Client: Which surface of the target, a zinc-ribbon domain containing protein from Burkholderiales, does this antibody Fv cover?

Target sequence: MSTLIDRTKWSDASRRSSGHYDAQATEYEGIRCQCRKCTRSFVFSAEEQKTTYEVEKRFVWYLPKYCKECIDGD

Starting design: VH: QVQLVQSGAEVKKPGSSVKVSCKASGYTFGEYMIHWVRQAPGQGLEWIGWIFPGFDDIEYNEKFKGKATITADESTNTAYMELSSLRSEDTAVYYCARYDFVYYSMYWGQGTLVTVSS VL: DIQMTQSPSTLSASVGDRVTITCRSSQSIRNPRIINLLEWYQQKPGKAPKLLIYKTSNLQSGVPARFSGSGSGTEFTLTISSLQPDDFATYYCFQNNPQQSTFGQGTKVEVK

Folding the sequences together gives this model.
């Protein structure tokens, strides 16, 4: 339930670009990313995606560039 | 109709900088990303970066970090790409292109030739 | 960074030939959230590139049916089933990745 996709809460641009998330998908799935600082693999979690796309209204193409360890040292 | 009109050709000396403009019309400027791509004479296409003006989001090819600066002005529907510390190897045609997520295509500007010579 | 390597760099062919161009990425493009946005472009001298294939295998509107694309993971192929005079051009694969977009170095298809 907390990871269900609510496309009505996406930005307008994201709604027009729904092809970036499988149109049949009903839930976010963790996305494997590579950190640009340490080069290690990390996961952009379903919960983080929901906040990012539905609350912060970031475009659904957005992916984090750095793992949490490399960001938290700011 | 989507249109991207770029600034005119430039002749520059090594060590200087150049700023290419790309004025967009026929769509909502902030809602689509714009790519910058270059092509040196007789060479392939090289991706420089993209900007998503409405989200203030930018990505660069690592090769161009510190060399290229991509910006956009939503009030004039214009994207910009600036290259610094120009070298002869930077001689190329520079394109802006709008990516269309609905129809999966790029709409290309006409290109801007930047020539770097002494 | 992800690299896209095309082969061959130059291909000499005659009208009627079957032409195959491959594109290999240094990392898998498949992502469960993002549809594979591997694209193929045709470019003729003095012109901007023209999209032929999107999402690996989908033919763009107005592109002749002799063009086809296939592939998955790290290996992708553009095929021209029977080369026509209009098909002598340079072809590029393009990975449309949210963290980095990358062109292959190109394949020039020229008259034998």
């Amino acid at each position: 339930m907390s990871t269900l996709i609510d496309r009505t809460k996406w930005s307008d641009a994201s709604r027009r670009s729904s092809g970036h998330y499988d149109a049949q998908a009903t839930e976010y799935e963790g996305i494997r990313c590579q950190c640009r600082k340490c080069t290690r693999s990390f996961v952009f979690s379903a919960e983080e995606q929901k906040t990012t796309y539905e609350v912060e209204k970031r475009f659904v193409w957005y992916l984090p560039k750095y793992c949490k360890e490399c960001i938290d040292g700011d | 109709q989507v249109q991207l009109v770029q600034s005119g050709a430039e002749v520059k000396k090594p060590g200087s900088s150049v700023k290419v403009s790309c004025k967009a019309s026929g769509y909502t400027f902030g809602e689509y990303m714009i790519h910058w791509v270059r092509q040196a004479p007789g060479q392939g296409l090289e991706w420089i970066g993209w900007i998503f003006p409405g989200f203030d989001d930018i990505e660069y090819n690592e090769k161009f970090k510190g060399k290229a600066t991509i910006t956009a002005d939503e009030s004039t529907n214009t994207a910009y790409m600036e290259l610094s510390s120009l070298r002869s190897e930077d001689t190329a045609v520079y394109y802006c292109a709008r990516y269309d997520f609905v129809y999966y295509s790029m709409y290309w500007g006409q290109g801007t030739l930047v020539t770097v010579s002494s | 960074d992800i690299q896209m390597t095309q082969s061959p760099s130059t291909l000499s062919a005659s009208v009627g030939d079957r032409v195959t161009i491959t594109c290999r990425s240094s990392q898998s493009i498949r992502n469960p959230r993002i549809i594979n946005l591997l694209e193929w472009y045709q470019q003729k001298p003095g012109k901007a590139p023209k999209l032929l294939i999107y999402k690996t295998s989908n033919l763009q509107s107005g592109v002749p049916a002799r063009f086809s694309g296939s592939g998955s993971g790290t290996e992708f192929t553009l095929t021209i089933s029977s080369l026509q005079p209009d098909d002598f051009a340079t072809y590029y694969c393009f990975q449309n990745n949210p963290q980095q977009s990358t062109f292959g170095q190109g394949t020039k298809v020229e008259v034998k």

Consultant: A largely loop-built face, with Phe59 and Trp61 beside His20, Tyr21 and Ile31, bordered by basic residues such as Arg36 and Lys65. Numbering is sequential along each chain. Binder residues always carry VH or VL; the rest are the target's. All structures and effects here are computed, not measured, and real binding may differ.

Client: If you tried VH phenylalanine 55 to asparagine, what would you anticipate?

Consultant: Essentially no change in predicted binding. The CDR-H2 ring lies against Ser11, Ala13, Arg58 and Phe59; asparagine trades that for a hydrogen bond to the Lys57 backbone. The starting sequence remains the working design.

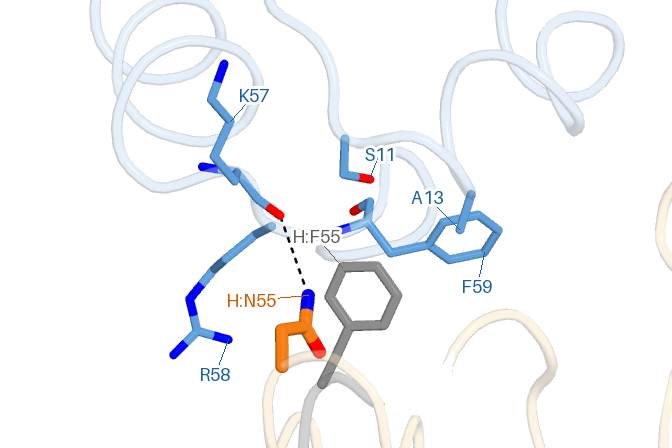
VH phenylalanine 55 to asparagine near Lys57 and Phe59, with the old side chain gray, the new orange and target residues blue. Each close-up shows one of several predicted models, with close polar atoms joined by dashes; the text counts only contacts that most of the models share.

Client: Is binding enhanced by VH methionine 33 to tryptophan?

Consultant: No, it is predicted to be essentially unaltered. This CDR-H1 position keeps Trp61 and adds Phe59, but VH Phe55 loses Phe59, so contact may simply be redistributed. Methionine stays.

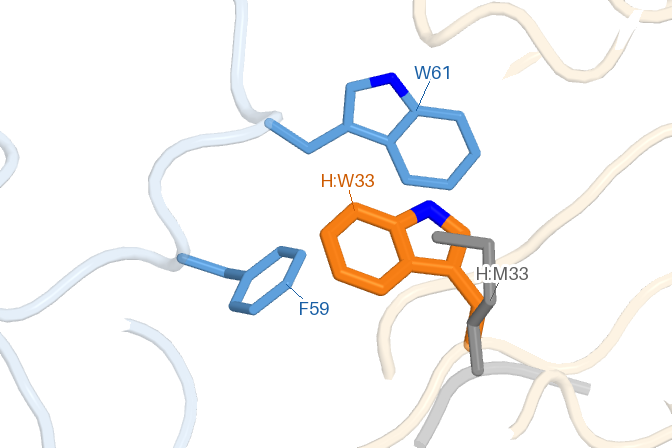
VH methionine 33 to tryptophan, with Phe59 and Trp61.

Client: Do VH phenylalanine 55 to leucine and VH phenylalanine 101 to tyrosine together bring stronger binding?

Consultant: No, modelled binding matches the working design. Leucine retains only Phe59. In CDR-H3, tyrosine keeps Ser17 and Phe59 but exchanges His20 and Trp61 for Ala13. Neither is kept.

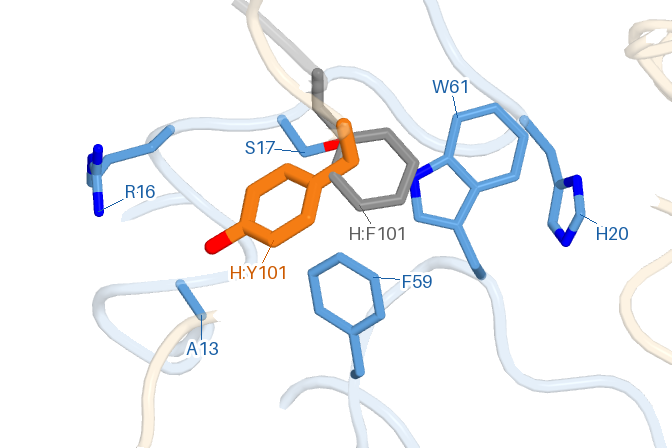
VH phenylalanine 101 to tyrosine among Ala13, Ser17, His20, Phe59 and Trp61.

Client: How do VL arginine 33 to methionine and VL isoleucine 35 to arginine change affinity?

Consultant: They probably leave predicted affinity unchanged. In CDR-L1, methionine extends the Tyr21 and Ile31 contacts to Tyr53 and Leu63, while the new arginine lets go of Gly19 and His20. Gain and loss may cancel, and both are dropped.

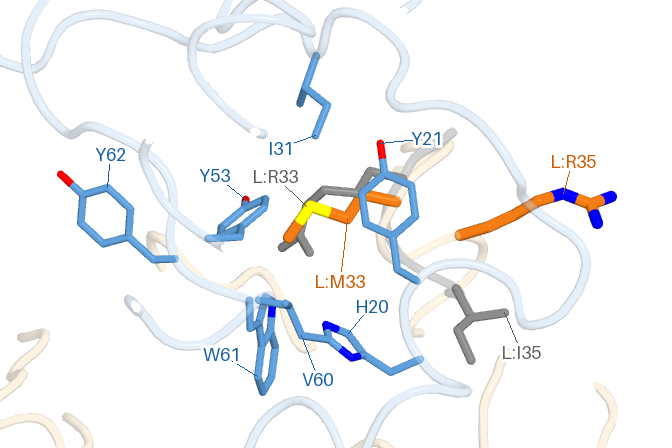
VL arginine 33 to methionine and isoleucine 35 to arginine, near His20, Tyr21, Ile31 and Tyr53.

Client: What would you expect from VL arginine 33 to glutamate with VL asparagine 97 to tyrosine?

Consultant: Essentially the same computed binding. Glutamate leaves Tyr21 and Ile31 and sits near the like-charged Glu29. The CDR-L3 tyrosine reaches Leu63, where asparagine only grazes Trp61, but VH Met33 and VL Asn96 lose Trp61. The pair is set aside.

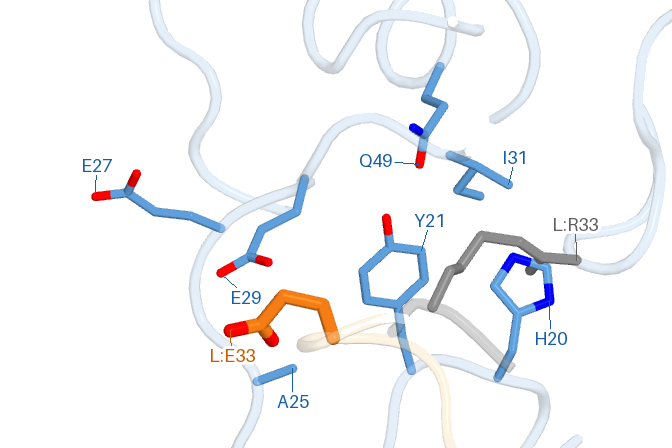
VL arginine 33 to glutamate, with Tyr21, Glu29 and Ile31.

Client: Does VH phenylalanine 55 to tryptophan enhance binding?

Consultant: No, the prediction is essentially unaltered. The larger ring keeps only Ala13 and Arg58. Small, aliphatic and bulky replacements all fare alike, suggesting this position contributes little. The working design stands.

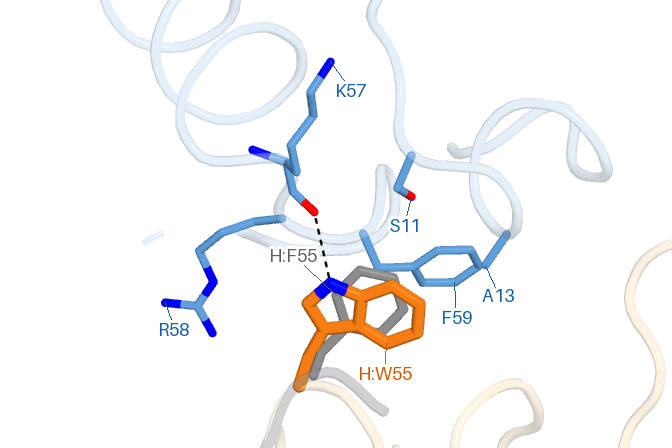
VH phenylalanine 55 to tryptophan beside Ala13, Arg58 and Phe59.

Client: Does VL arginine 33 to leucine bring about stronger binding?

Consultant: No, expected binding matches the working design. Leucine holds Tyr21 and Ile31 and adds Tyr53, yet extra hydrophobic contact here apparently buys nothing. It is not kept.

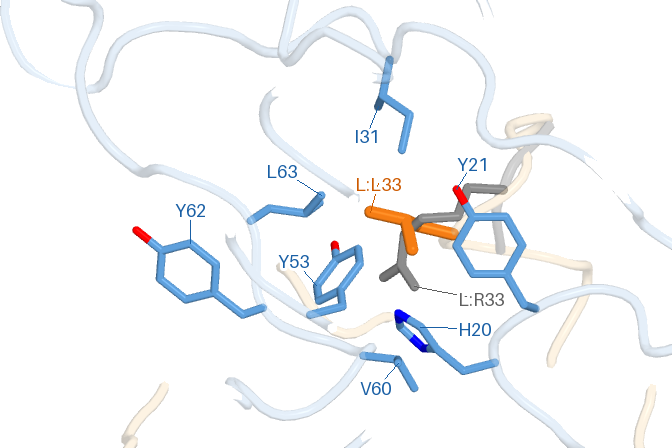
VL arginine 33 to leucine among Tyr21, Ile31 and Tyr53.

Client: How is affinity affected by VL arginine 33 to valine plus VL glutamine 100 to arginine?

Consultant: It probably stays level in the model. Valine preserves the Tyr21 and Ile31 contacts. The glutamine has no lasting partner, and its replacement meets Arg36, where repulsion may offset the added contact. Neither carries forward.

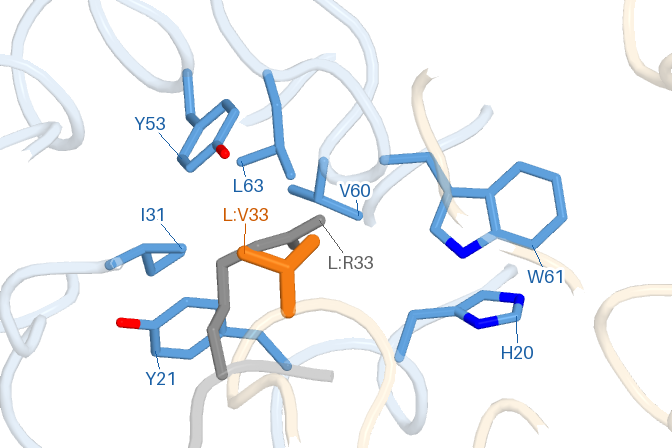
VL arginine 33 to valine, with Tyr21 and Ile31.

Client: If you tried VL asparagine 97 to glycine, what would you anticipate?

Consultant: An improvement in predicted binding. Both residues merely brush Trp61, so contacts don't explain it. Glycine may let CDR-L3 adopt a more comfortable backbone shape. It enters the working design.

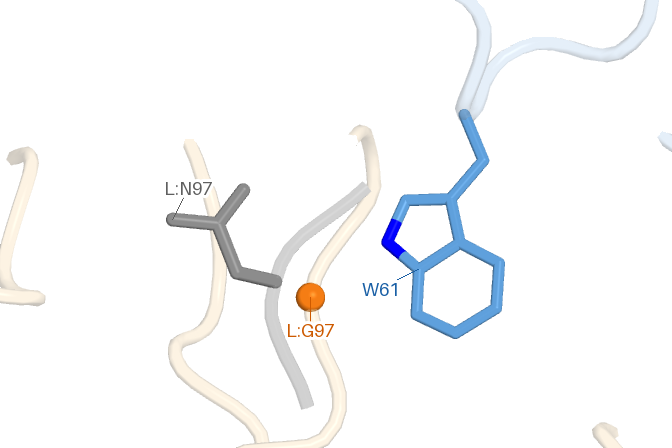
VL asparagine 97 to glycine near Trp61.

Client: Is binding enhanced in the next round, by VL asparagine 96 to leucine?

Consultant: No, it is computed to be essentially unaltered. Either side chain rests against Trp61. VL Ile34 gains Tyr21 while VL Leu37 loses Trp61, perhaps an even trade. Asparagine stays.

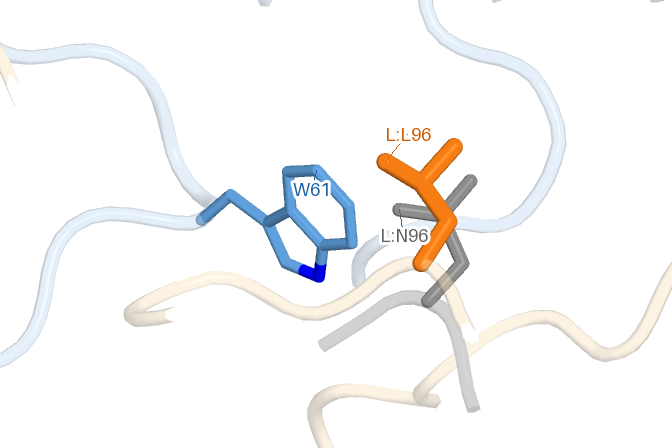
VL asparagine 96 to leucine beside Trp61.

Client: Do VH aspartate 57 to tyrosine and VL glutamine 27 to phenylalanine bring stronger binding?

Consultant: No, predicted binding weakens. Tyrosine meets Tyr62 but forfeits the aspartate's salt bridge with Arg58, and VH Ile58 loses its backbone hydrogen bond to Lys65. Phenylalanine lies against Cys33 and Gln34, where glutamine only skims Gln34. Removing an acid from this basic edge is a plausible cause, though neither substitution appears alone. Both are discarded.

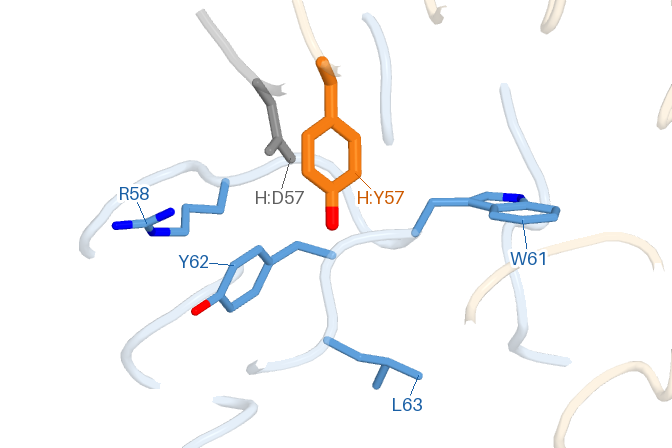
VH aspartate 57 to tyrosine near Arg58 and Tyr62.

Client: How does VH phenylalanine 52 to isoleucine change affinity?

Consultant: It probably leaves modelled affinity unchanged. This CDR-H2 position loses Phe59, but VH Tyr99 gains a hydrogen bond to His20 and VL Ile34 reaches Tyr21 and Trp61, possibly compensating. Phenylalanine remains.

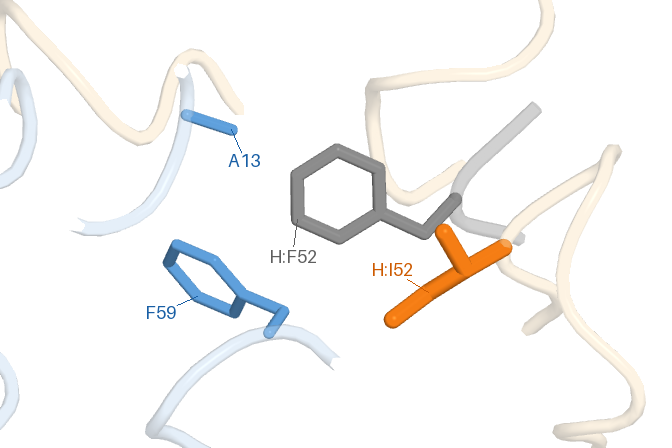
VH phenylalanine 52 to isoleucine, with Ala13 and Phe59.

Client: What would you anticipate from VL proline 98 to phenylalanine?

Consultant: Essentially no predicted change. The new ring keeps Trp61 and swaps Leu63 for Tyr62. The compact proline seems to cover this patch adequately, and it stays.

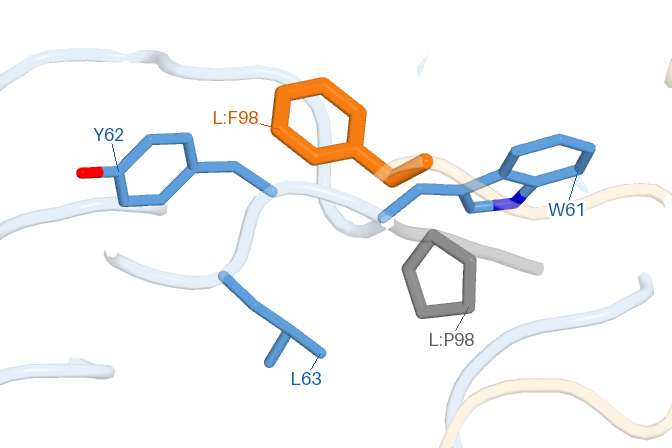
VL proline 98 to phenylalanine against Trp61, Tyr62 and Leu63.

Client: Is binding enhanced by VL asparagine 31 to glutamine with VL arginine 33 to asparagine?

Consultant: Yes, it is predicted to be enhanced. VL Asn31 has no regular partner, whereas the longer glutamine reaches Ile31 and Arg32, hydrogen bonding to the Arg32 backbone. VL Asn33 gives up the arginine's salt bridge with Glu29 in the working design, but nestles against Tyr21 and Ala25 and hydrogen bonds to Tyr21 and the Glu27 backbone. Its own backbone pairs with that of Asp22. Amides seem to suit these exposed backbone groups, although the credit can't be divided. Both are adopted.

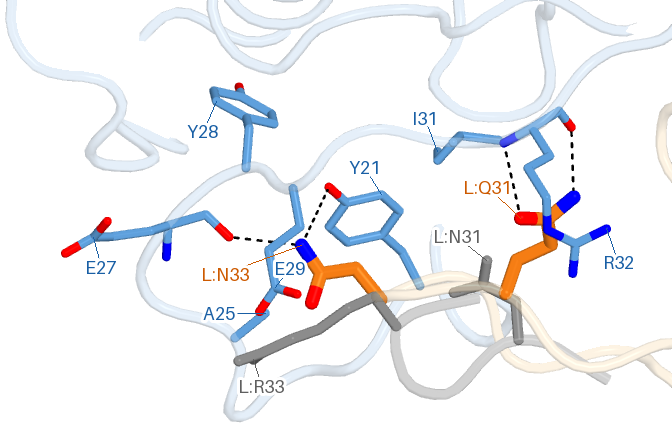
VL arginine 33 to asparagine and asparagine 31 to glutamine, among Tyr21, Ala25, Glu27, Ile31 and Arg32.

Client: Does VL proline 32 to glycine bring about stronger binding?

Consultant: Yes, stronger binding is expected. Proline rests on Glu29, while glycine hardly reaches Glu29 or Gly30. Elsewhere, VL Arg30 gains a salt bridge with Asp22 and VH Ile58 a backbone hydrogen bond to Arg36, as contacts around His20 shuffle. A freer CDR-L1 may settle more easily. Glycine is retained.

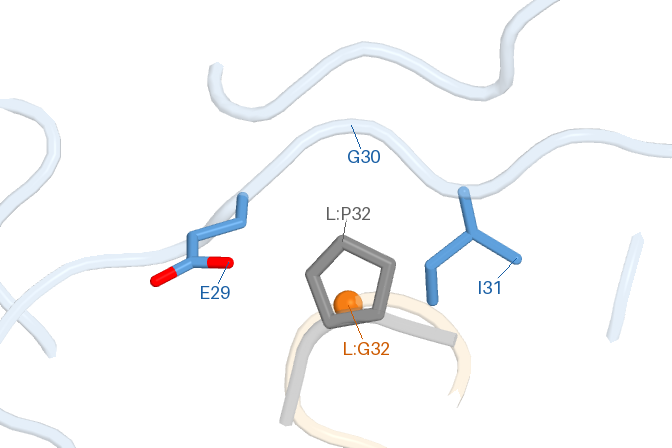
VL proline 32 to glycine beside Glu29, Gly30 and Ile31.

Client: How do VH phenylalanine 55 to threonine and VH isoleucine 58 to aspartate change affinity?

Consultant: They probably raise predicted affinity. Threonine relinquishes Ala13 and Phe59. Aspartate keeps the backbone hydrogen bond to Arg36 and adds a salt bridge with it. Given the earlier tolerance at VH 55, the new charge is the likelier cause, but it is never isolated. Both join the working design.

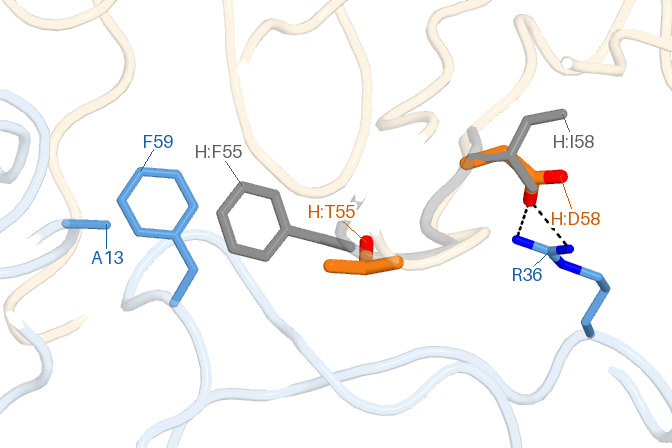
VH isoleucine 58 to aspartate and phenylalanine 55 to threonine, with Ala13, Arg36 and Phe59.

Client: Which design comes out best overall?

Consultant: This one, carrying VH Thr55 and Asp58 with VL Gln31, Gly32, Asn33 and Gly97. It is predicted to bind far better than the start, with a confidently modelled interface.

Final design: VH: QVQLVQSGAEVKKPGSSVKVSCKASGYTFGEYMIHWVRQAPGQGLEWIGWIFPGTDDDEYNEKFKGKATITADESTNTAYMELSSLRSEDTAVYYCARYDFVYYSMYWGQGTLVTVSS VL: DIQMTQSPSTLSASVGDRVTITCRSSQSIRQGNIINLLEWYQQKPGKAPKLLIYKTSNLQSGVPARFSGSGSGTEFTLTISSLQPDDFATYYCFQNGPQQSTFGQGTKVEVK

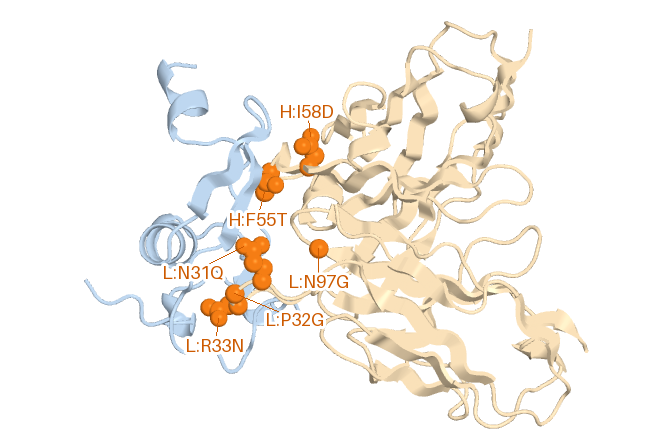
The whole final complex, with the target pale blue, the binder pale orange and side chains that differ from the start as orange spheres.

Client: So what does this target want from a binder?

Consultant: The predictions favor hydrophobic cover for Trp61, Phe59 and Leu63, supplied by VH Met33, Trp50, Phe52 and Phe101 and VL Ile34, Leu37 and Pro98. They favor acids at VH 57, 58 and 59, facing Arg36 and Lys65. In CDR-L1, they favor amides at VL 31 and 33 that hydrogen bond to Tyr21 and nearby target backbone, with VL Arg30 opposite Asp22. Glycine is preferred at VL 32 and 97, perhaps for loop freedom.

Larger rings at VH 33, VH 55 or VL 98 bring no predicted gain, nor do the hydrophobic residues tried at VL 33. Above all, the predictions argue against combining aromatics at VH 57 and VL 27, which costs a salt bridge at the target's basic edge.